Editing a minibinder against a DUF2383 domain-containing protein

The target was a DUF2383 domain-containing protein from Saccharophagus degradans.

Target sequence: MNSQAKPSLKTNLEAVRFNKEVEIPKDKDYLTHLNDLVRALNSSIHFYRAANQDVPNVLLAGVFNEIAESHRMCVEALQPFITYTVGEPEEGNSFAVELRKVYASVLACIKSDTELTYLSNLEEVEDKLLELCDRALEENIPVTCRVIVNEVRASIQVSHDRMLGILRARERLAS

Starting binder sequence: MIERAIRLLRAAGAFLDFLDDDDRRPDDDDDDESSRRRRRYRDRIAESILEALERLLEELRRRR

The predicted pose of the binder on its target:
């Protein structure tokens, strides 16, 4: 049972193909943005876990694990708003983030600085997560939902700034 | 093999940039057939790139 490449390949393709589209009532258009955010968070967790396994620096691997857990908690906070309206949780994935995960994994095998490769690509994912939060906040959403999305955004802002800081420090040392 | 891997990575990077821009299209105001055709074509390209990247990743990991 040592064929790691085959389960990884199948798992990534299955994650992309199981991105089920949920029917959203038109008077609940804000849920489209929440679904997108949750899908991107789900895929970001997968990405941080993959990076954690690939980087040799234990401190950086620890940072990736901490951010993955923070994002998991963000998903947990958002799901009740979707479940209450739609009847089921959003367990799907963001195709764009999953594709970036595999892209970064390939780059990490080719480039000399595996850690810089993961840092730069994960920082792009954090940027996307903040953008998705902002799109949800631009809608006329229920007050209780707005409070939670703002808390999620604050958590992602912390993760984003942490990743950006590490990335910039590493870029100065690499140059 | 290295030249093909570099070309695939450049295409994948450009496609990731395209996906980010496509999500922000300003005049997608109807659910018409043209829009649905564009999304289906986009998805097929994305699946092809993902499959090619997965094959490349598997090969690179075998060589380590």
């Amino acid at each position: 049972m040592n064929s790691q490449a085959k389960p990884s390949l199948k798992t990534n393709l299955e994650a992309v193909r199981f991105n089920k589209e949920v029917e959203i009532p038109k008077d609940k258009d804000y849920l489209t943005h929440l679904n997108d955010l949750v899908r991107a968070l789900n895929s970001s967790i997968h990405f941080y876990r993959a990076a954690n396994q690939d980087v040799p620096n234990v401190l950086l691997a620890g940072v990736f694990n901490e951010i993955a857990e923070s994002h998991r908690m963000c998903v947990e906070a958002l799901q009740p708003f979707i479940t209450y309206t739609v009847g089921e949780p959003e367990e799907g994935n963001s195709f764009a983030v999953e594709l970036r995960k595999v892209y970064a994994s390939v780059l990490a095998c080719i480039k000399s600085d595996t850690e810089l490769t993961y840092l730069s690509n994960l920082e792009e994912v954090e940027d996307k997560l903040l953008e998705l939060c902002d799109r949800a906040l631009e809608e006329n959403i229920p007050v209780t939902c707005r409070v939670i999305v703002n808390e999620v955004r604050a958590s992602i802002q912390v993760s984003h700034d942490r990743m950006l800081g590490i990335l910039r420090a590493r870029e100065r040392l690499a140059s | 093999m290295i030249e093909r891997a570099i070309r695939l990575l450049r295409a994948a990077g450009a496609f990731l940039d395209f996906l980010d821009d496509d999500d922000r299209r300003p005049d997608d105001d109807d659910d018409d057939e043209s829009s649905r055709r564009r999304r289906r074509y986009r998805d097929r390209i994305a699946e092809s790139i993902l499959e090619a990247l997965e094959r490349l990743l598997e090969e690179l990991r075998r060589r380590r």

All structures and binding outcomes here were computed, and none has been tested by experiment.

1. With valine in place of Leu50, valine in place of Glu54, aspartate in place of Arg61 and glutamate in place of Arg64, predicted binding went down sharply. On the binder's second helix, Leu50 had rested against target Leu13, Val16, Leu99 and Val102, Glu54 had hydrogen-bonded to target Asn12, and Arg61 had formed a salt bridge with target Asp54. Setting two acids opposite each other may have hurt, but the candidate could not be placed reliably on the target. The starting design remained the parent sequence.

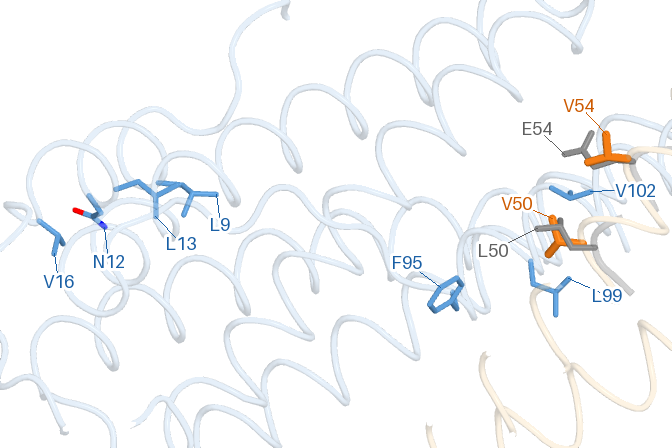
Valine in place of binder Leu50 and Glu54, with old side chains gray, new ones orange and target residues, including Asn12, Leu13 and Leu99, blue. In every panel, a dashed line is a polar contact in that particular model; the discussion ignores those that don't recur across predictions.

2. Against the parent sequence, the candidate with arginine in place of Ile2, glycine in place of Asp31, alanine in place of Leu50 and glutamine in place of Arg64 won on predicted affinity. Ala50 reached only target Leu99, while binder Asp43 gained a contact with target Phe95. The other edited positions had little or no contact. A small side chain at 50 may have let the helix settle differently, so lost bulk there probably did not explain candidate 1. All four edits were carried forward.

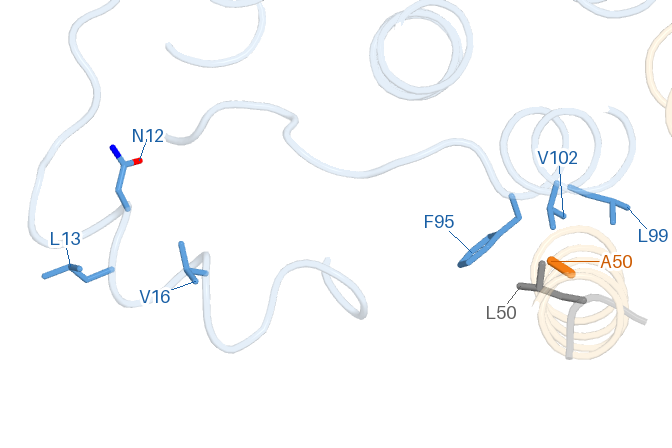
Alanine in place of binder Leu50, near target Leu13, Val16, Phe95 and Leu99.

3. With glutamate in place of Arg10, alanine in place of Asp30 and phenylalanine in place of Ile49, modeled binding surpassed that of the parent sequence. Phe49, on the second helix, lay against target Leu99 as isoleucine had. Ala30, in the loop, newly grazed target Asp29, and position 10 stayed out of contact. Fuller hydrophobic packing or the removal of an acid near target Asp29 could have helped, though neither was isolated. All three edits were kept.

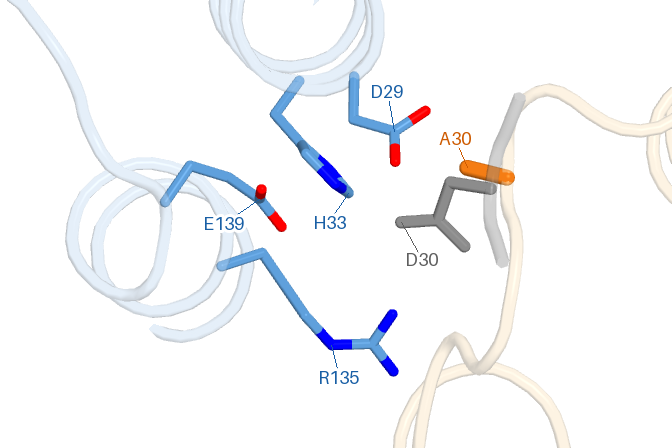
Alanine in place of binder Asp30, near target Asp29, His33 and Arg135.

4. After phenylalanine was put in place of Leu16, proline in place of Asp27, valine in place of Ala30 and glycine in place of Ser35, predicted affinity was greatly reduced. Phe16, on the first helix, kept leucine's contacts with target Leu99, Arg100 and Tyr103, but binder Asp20 lost its salt bridge to target Arg100, and light loop contacts disappeared. The larger ring may have disturbed its neighbors, although proline and glycine could also have altered the backbone.

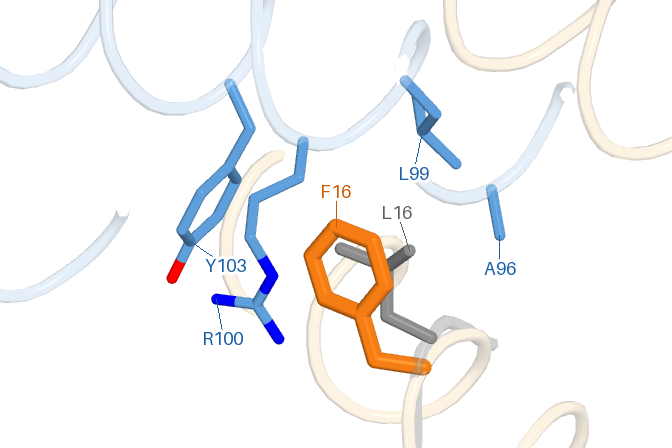
Phenylalanine in place of binder Leu16, near target Leu99, Arg100 and Tyr103, with the old binder laid onto the new pose.

5. The binder received isoleucine in place of Leu16, glutamine in place of Arg36 and asparagine in place of Leu56. The predicted outcome was a decline in binding. Ile16 met the same target residues as leucine, and position 36 remained out of contact. Polar Asn56 gave up leucine's packing against target Val106, a plausible cost, though isoleucine's different branching may also have mattered.

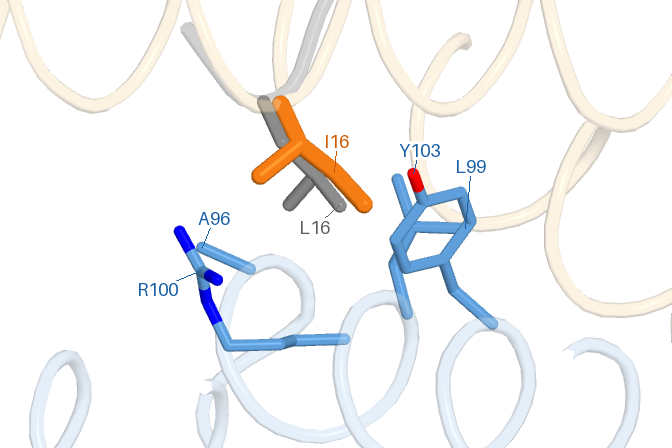
Isoleucine in place of binder Leu16, near target Leu99, Arg100 and Tyr103.

6. As a result of phenylalanine in place of Leu16, glutamate in place of Asp20, isoleucine in place of Ala30 and phenylalanine in place of Tyr41, much predicted affinity was lost. Phe16 again kept leucine's partners, Ile30 leaned on target Asp29, and position 41 stayed clear of the target. Glu20 preserved the charge but not the salt bridge to target Arg100. Either its extra length or the nearby Phe16 may have broken that pairing.

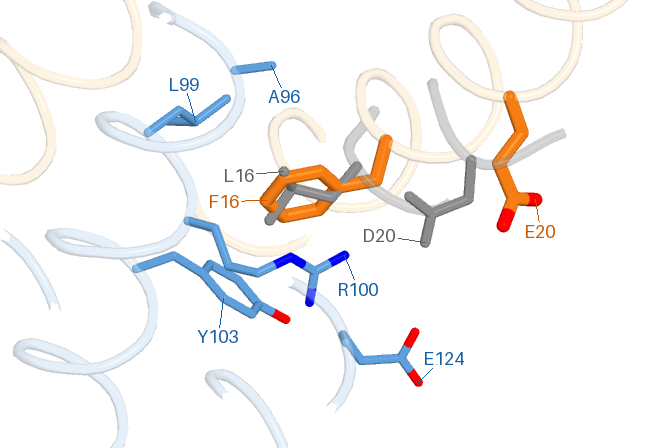
Phenylalanine in place of binder Leu16 and glutamate in place of Asp20, near target Arg100, Tyr103 and Glu124.

7. With tryptophan in place of Arg24, valine in place of Leu60 and isoleucine in place of Arg61, computed binding went down steeply. Arg24 and Arg61 had paired with target Glu131 and Asp54, respectively, and Leu60 had covered target Cys109 and Ile110. No dependable complex emerged. Uncharged replacements could supply neither salt bridge, and valine had less reach, so several losses may have added up.

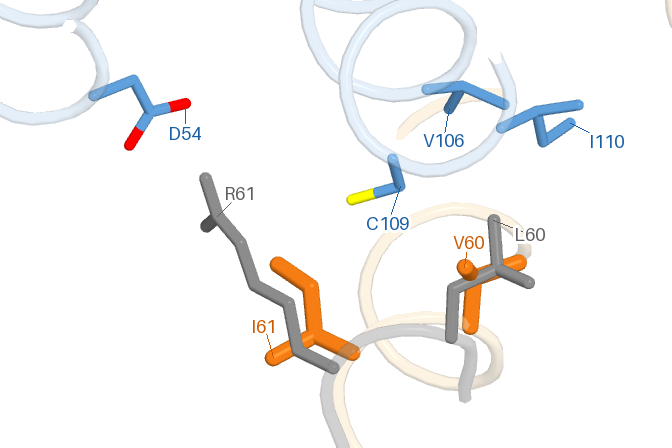
Valine in place of binder Leu60 and isoleucine in place of Arg61, laid onto the parent's pose near target Asp54, Cys109 and Ile110.

8. Against the parent sequence, the candidate with glycine in place of Ala12, tyrosine in place of Phe15, leucine in place of Arg24 and glutamine in place of Gly31 lost heavily on predicted affinity. Ala12 had touched target Tyr103, Phe15 had met target Leu99, and Arg24 had paired with target Glu131. The new binding arrangement was uncertain. A helix loosened by glycine, a hydroxyl on a nonpolar surface and the missing charge were all possible causes.

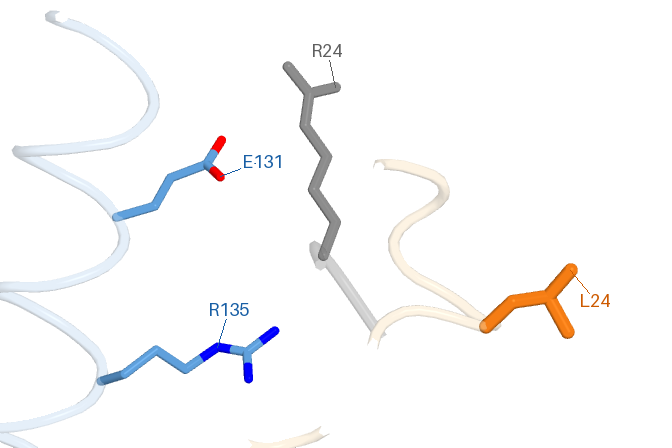
Leucine in place of binder Arg24, laid onto the parent's pose near target Glu131 and Arg135.

9. With tyrosine in place of Phe15, arginine in place of Leu16, isoleucine in place of Leu56 and glutamate in place of Arg61, modeled binding trailed far behind that of the parent sequence. The new contacts could not be established. In the old arrangement, Arg16 would have brought a charge against target Leu99 and Tyr103, and Glu61 would have faced target Asp54, both probably unfavorable.

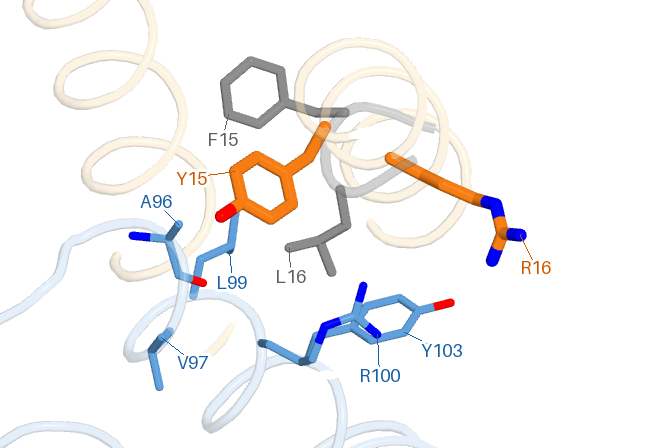
Arginine in place of binder Leu16 and tyrosine in place of Phe15, laid onto the parent's pose near target Leu99, Arg100 and Tyr103.

10. After isoleucine was put in place of Leu19, alanine in place of Asp27, glutamine in place of Glu47 and valine in place of Leu56, predicted affinity improved. Gln47, on the second helix, kept glutamate's contact with target Phe95 and added target Arg17. Ile19 still met target Ala96, Ala27 lost faint contacts with target His33 and Arg135, and Val56 only brushed target Val106. The neutral amide at 47 may have packed better, and close packing at 56 appeared dispensable. All four edits entered the parent sequence.

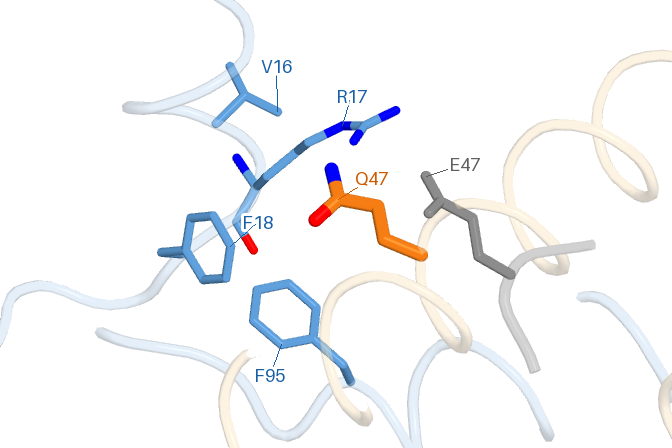
Glutamine in place of binder Glu47, near target Arg17 and Phe95.

11. The binder received serine in place of Arg39, asparagine in place of Gln47, phenylalanine in place of Leu53 and isoleucine in place of Leu57. The predicted outcome was a large decline in binding, with no trustworthy placement. Arg39 had paired with target Asp36, Leu53 had nestled among target Val102, Tyr103 and Val106, and Leu57 had met target Ser105 and Val106. Reshaping both leucines may have spoiled that fit, compounded by the lost charge and shorter amide.

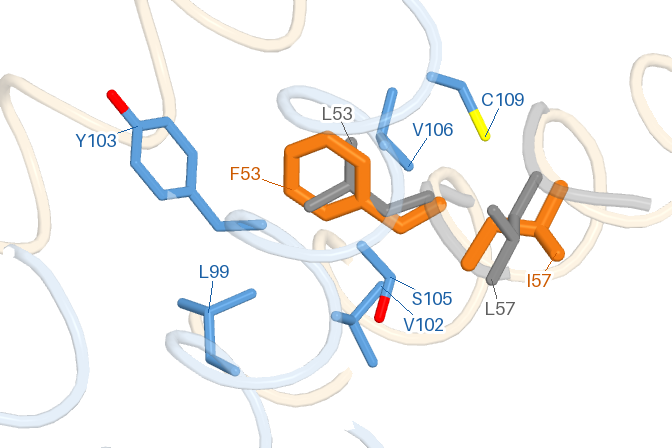
Phenylalanine in place of binder Leu53 and isoleucine in place of Leu57, laid onto the parent's pose near target Val102, Tyr103 and Val106.

12. As a result of valine in place of Arg2, leucine in place of Gly13 and arginine in place of Gln47, much of the expected affinity was lost. Arg2 had skimmed target Cys109 and Ile110, and Gly13 had just reached target Tyr103. Leucine may have crowded that tyrosine, and Arg47 may have repelled target Arg17, but the model was too uncertain to show either.

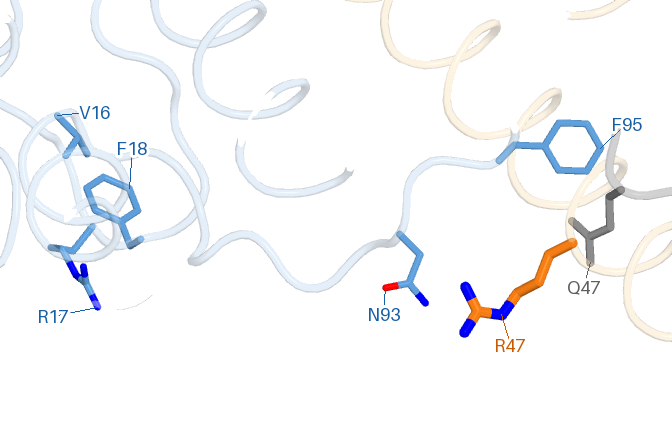
Arginine in place of binder Gln47, laid onto the parent's pose near target Arg17 and Phe95.

13. With methionine in place of Phe15, glutamate in place of Ala46, valine in place of Gln47 and methionine in place of Arg61, predicted binding fell sharply. The binder shifted, position 15 left target Leu99, and position 47 left target Arg17 and Phe95. Met61 touched target Lys6, and the salt bridges to target Asp54 and Asp36 disappeared. New contacts, including a salt bridge from Glu46 to target Lys20, apparently did not compensate.

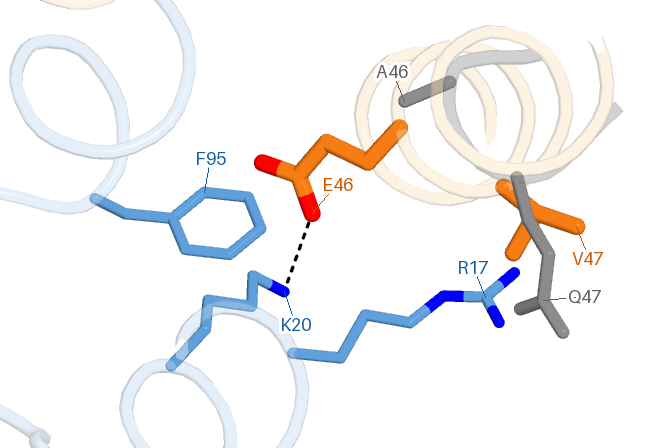
Valine in place of binder Gln47 and glutamate in place of Ala46, near target Arg17, Lys20 and Phe95, with the old binder laid onto the new pose.

14. Against the parent sequence, the candidate with tyrosine in place of Glu51, alanine in place of both Leu53 and Val56, and aspartate in place of Leu60 lost by a wide margin on computed affinity. Its position on the target was unresolved. Glu51 and Val56 had made only glancing contacts, so likelier costs were emptying the space beside target Val102, Tyr103 and Val106 and bringing a charge to target Cys109.

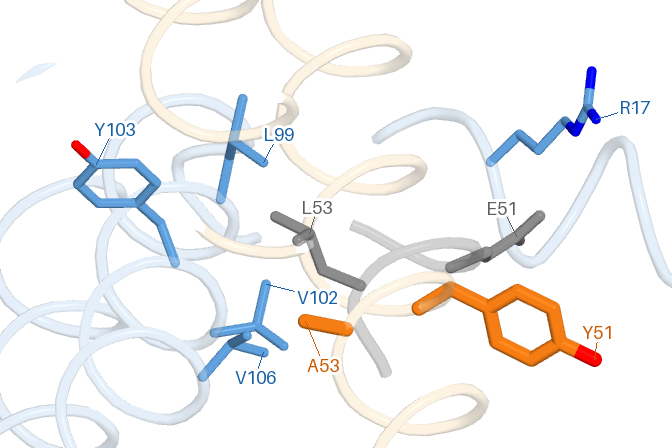
Alanine in place of binder Leu53 and tyrosine in place of Glu51, laid onto the parent's pose near target Arg17, Val102, Tyr103 and Val106.

15. With phenylalanine in place of Leu9, proline in place of Leu16, leucine in place of Asp23 and methionine in place of Arg44, modeled binding fell far short of that of the parent sequence. Binder Leu9 had lain against target Tyr103, Val106 and Leu107, and Asp23 had paired with target Lys128. No credible complex was obtained. Proline probably disrupted the first helix, although added bulk at 9 and lost charge at 23 could have contributed.

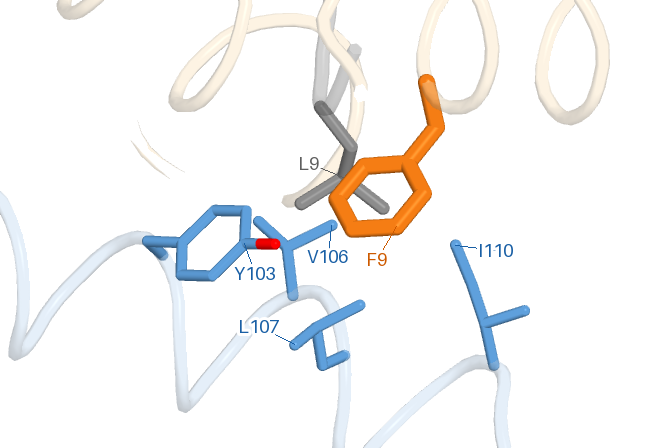
Phenylalanine in place of binder Leu9, near target Tyr103, Val106 and Leu107.

16. After phenylalanine was put in place of both Leu16 and Leu57, lysine in place of Arg44 and aspartate in place of Glu54, predicted affinity was greatly reduced. Phe57 additionally reached target Cys109, and binder position 54 exchanged target Val102 for target Leu9 and Leu13. Phe16 retained leucine's partners, but binder Ile19 left target Ala96, and binder Asp20 separated from target Arg100. As in candidates 4 and 6, a ring at 16 may have displaced the next helical turn.

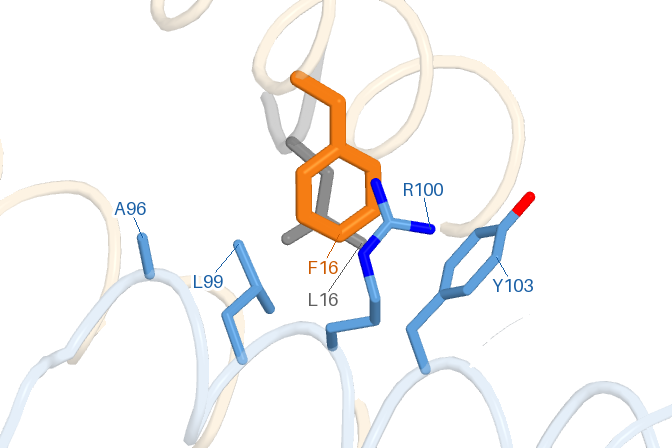
Phenylalanine in place of binder Leu16, near target Ala96, Leu99, Arg100 and Tyr103.

The best design was candidate 10, which also carried the edits of candidates 2 and 3 and was predicted to bind far better than the starting design.

Final binder sequence: MRERAIRLLEAAGAFLDFIDDDDRRPADDAGDESSRRRRRYRDRIAQSFAEALERVLEELRRRQ

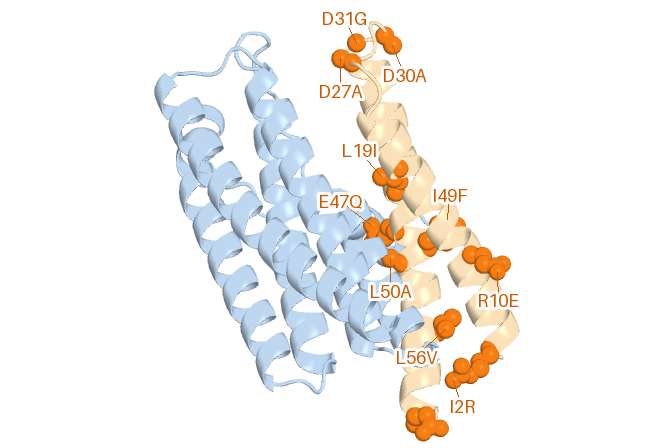
The final complex, with the target pale blue, the binder pale orange and side chains that differ from the start as orange spheres.

The predictions favored a nonpolar face along the target helix running from Phe95 to Cys109. Binder Leu9, Phe15, Leu16, Ile19, Phe49, Leu53, Leu57 and Leu60 supplied it, with small alanines at 46 and 50 and a neutral glutamine at 47. Around that face, they favored complementary charges: binder Asp20 and Asp23 toward target Arg100 and Lys128, and binder Arg24, Arg39, Arg40 and Arg61 toward target Glu131, Asp36, Glu21 and Asp54, respectively.

Because edits always came in groups, lessons about single positions remained inferences. The predictions disfavored candidates that put aromatic rings at binder positions 9, 16, 53 or 57, shrank Leu53, introduced charge or proline into the nonpolar face, or removed the peripheral salt bridges.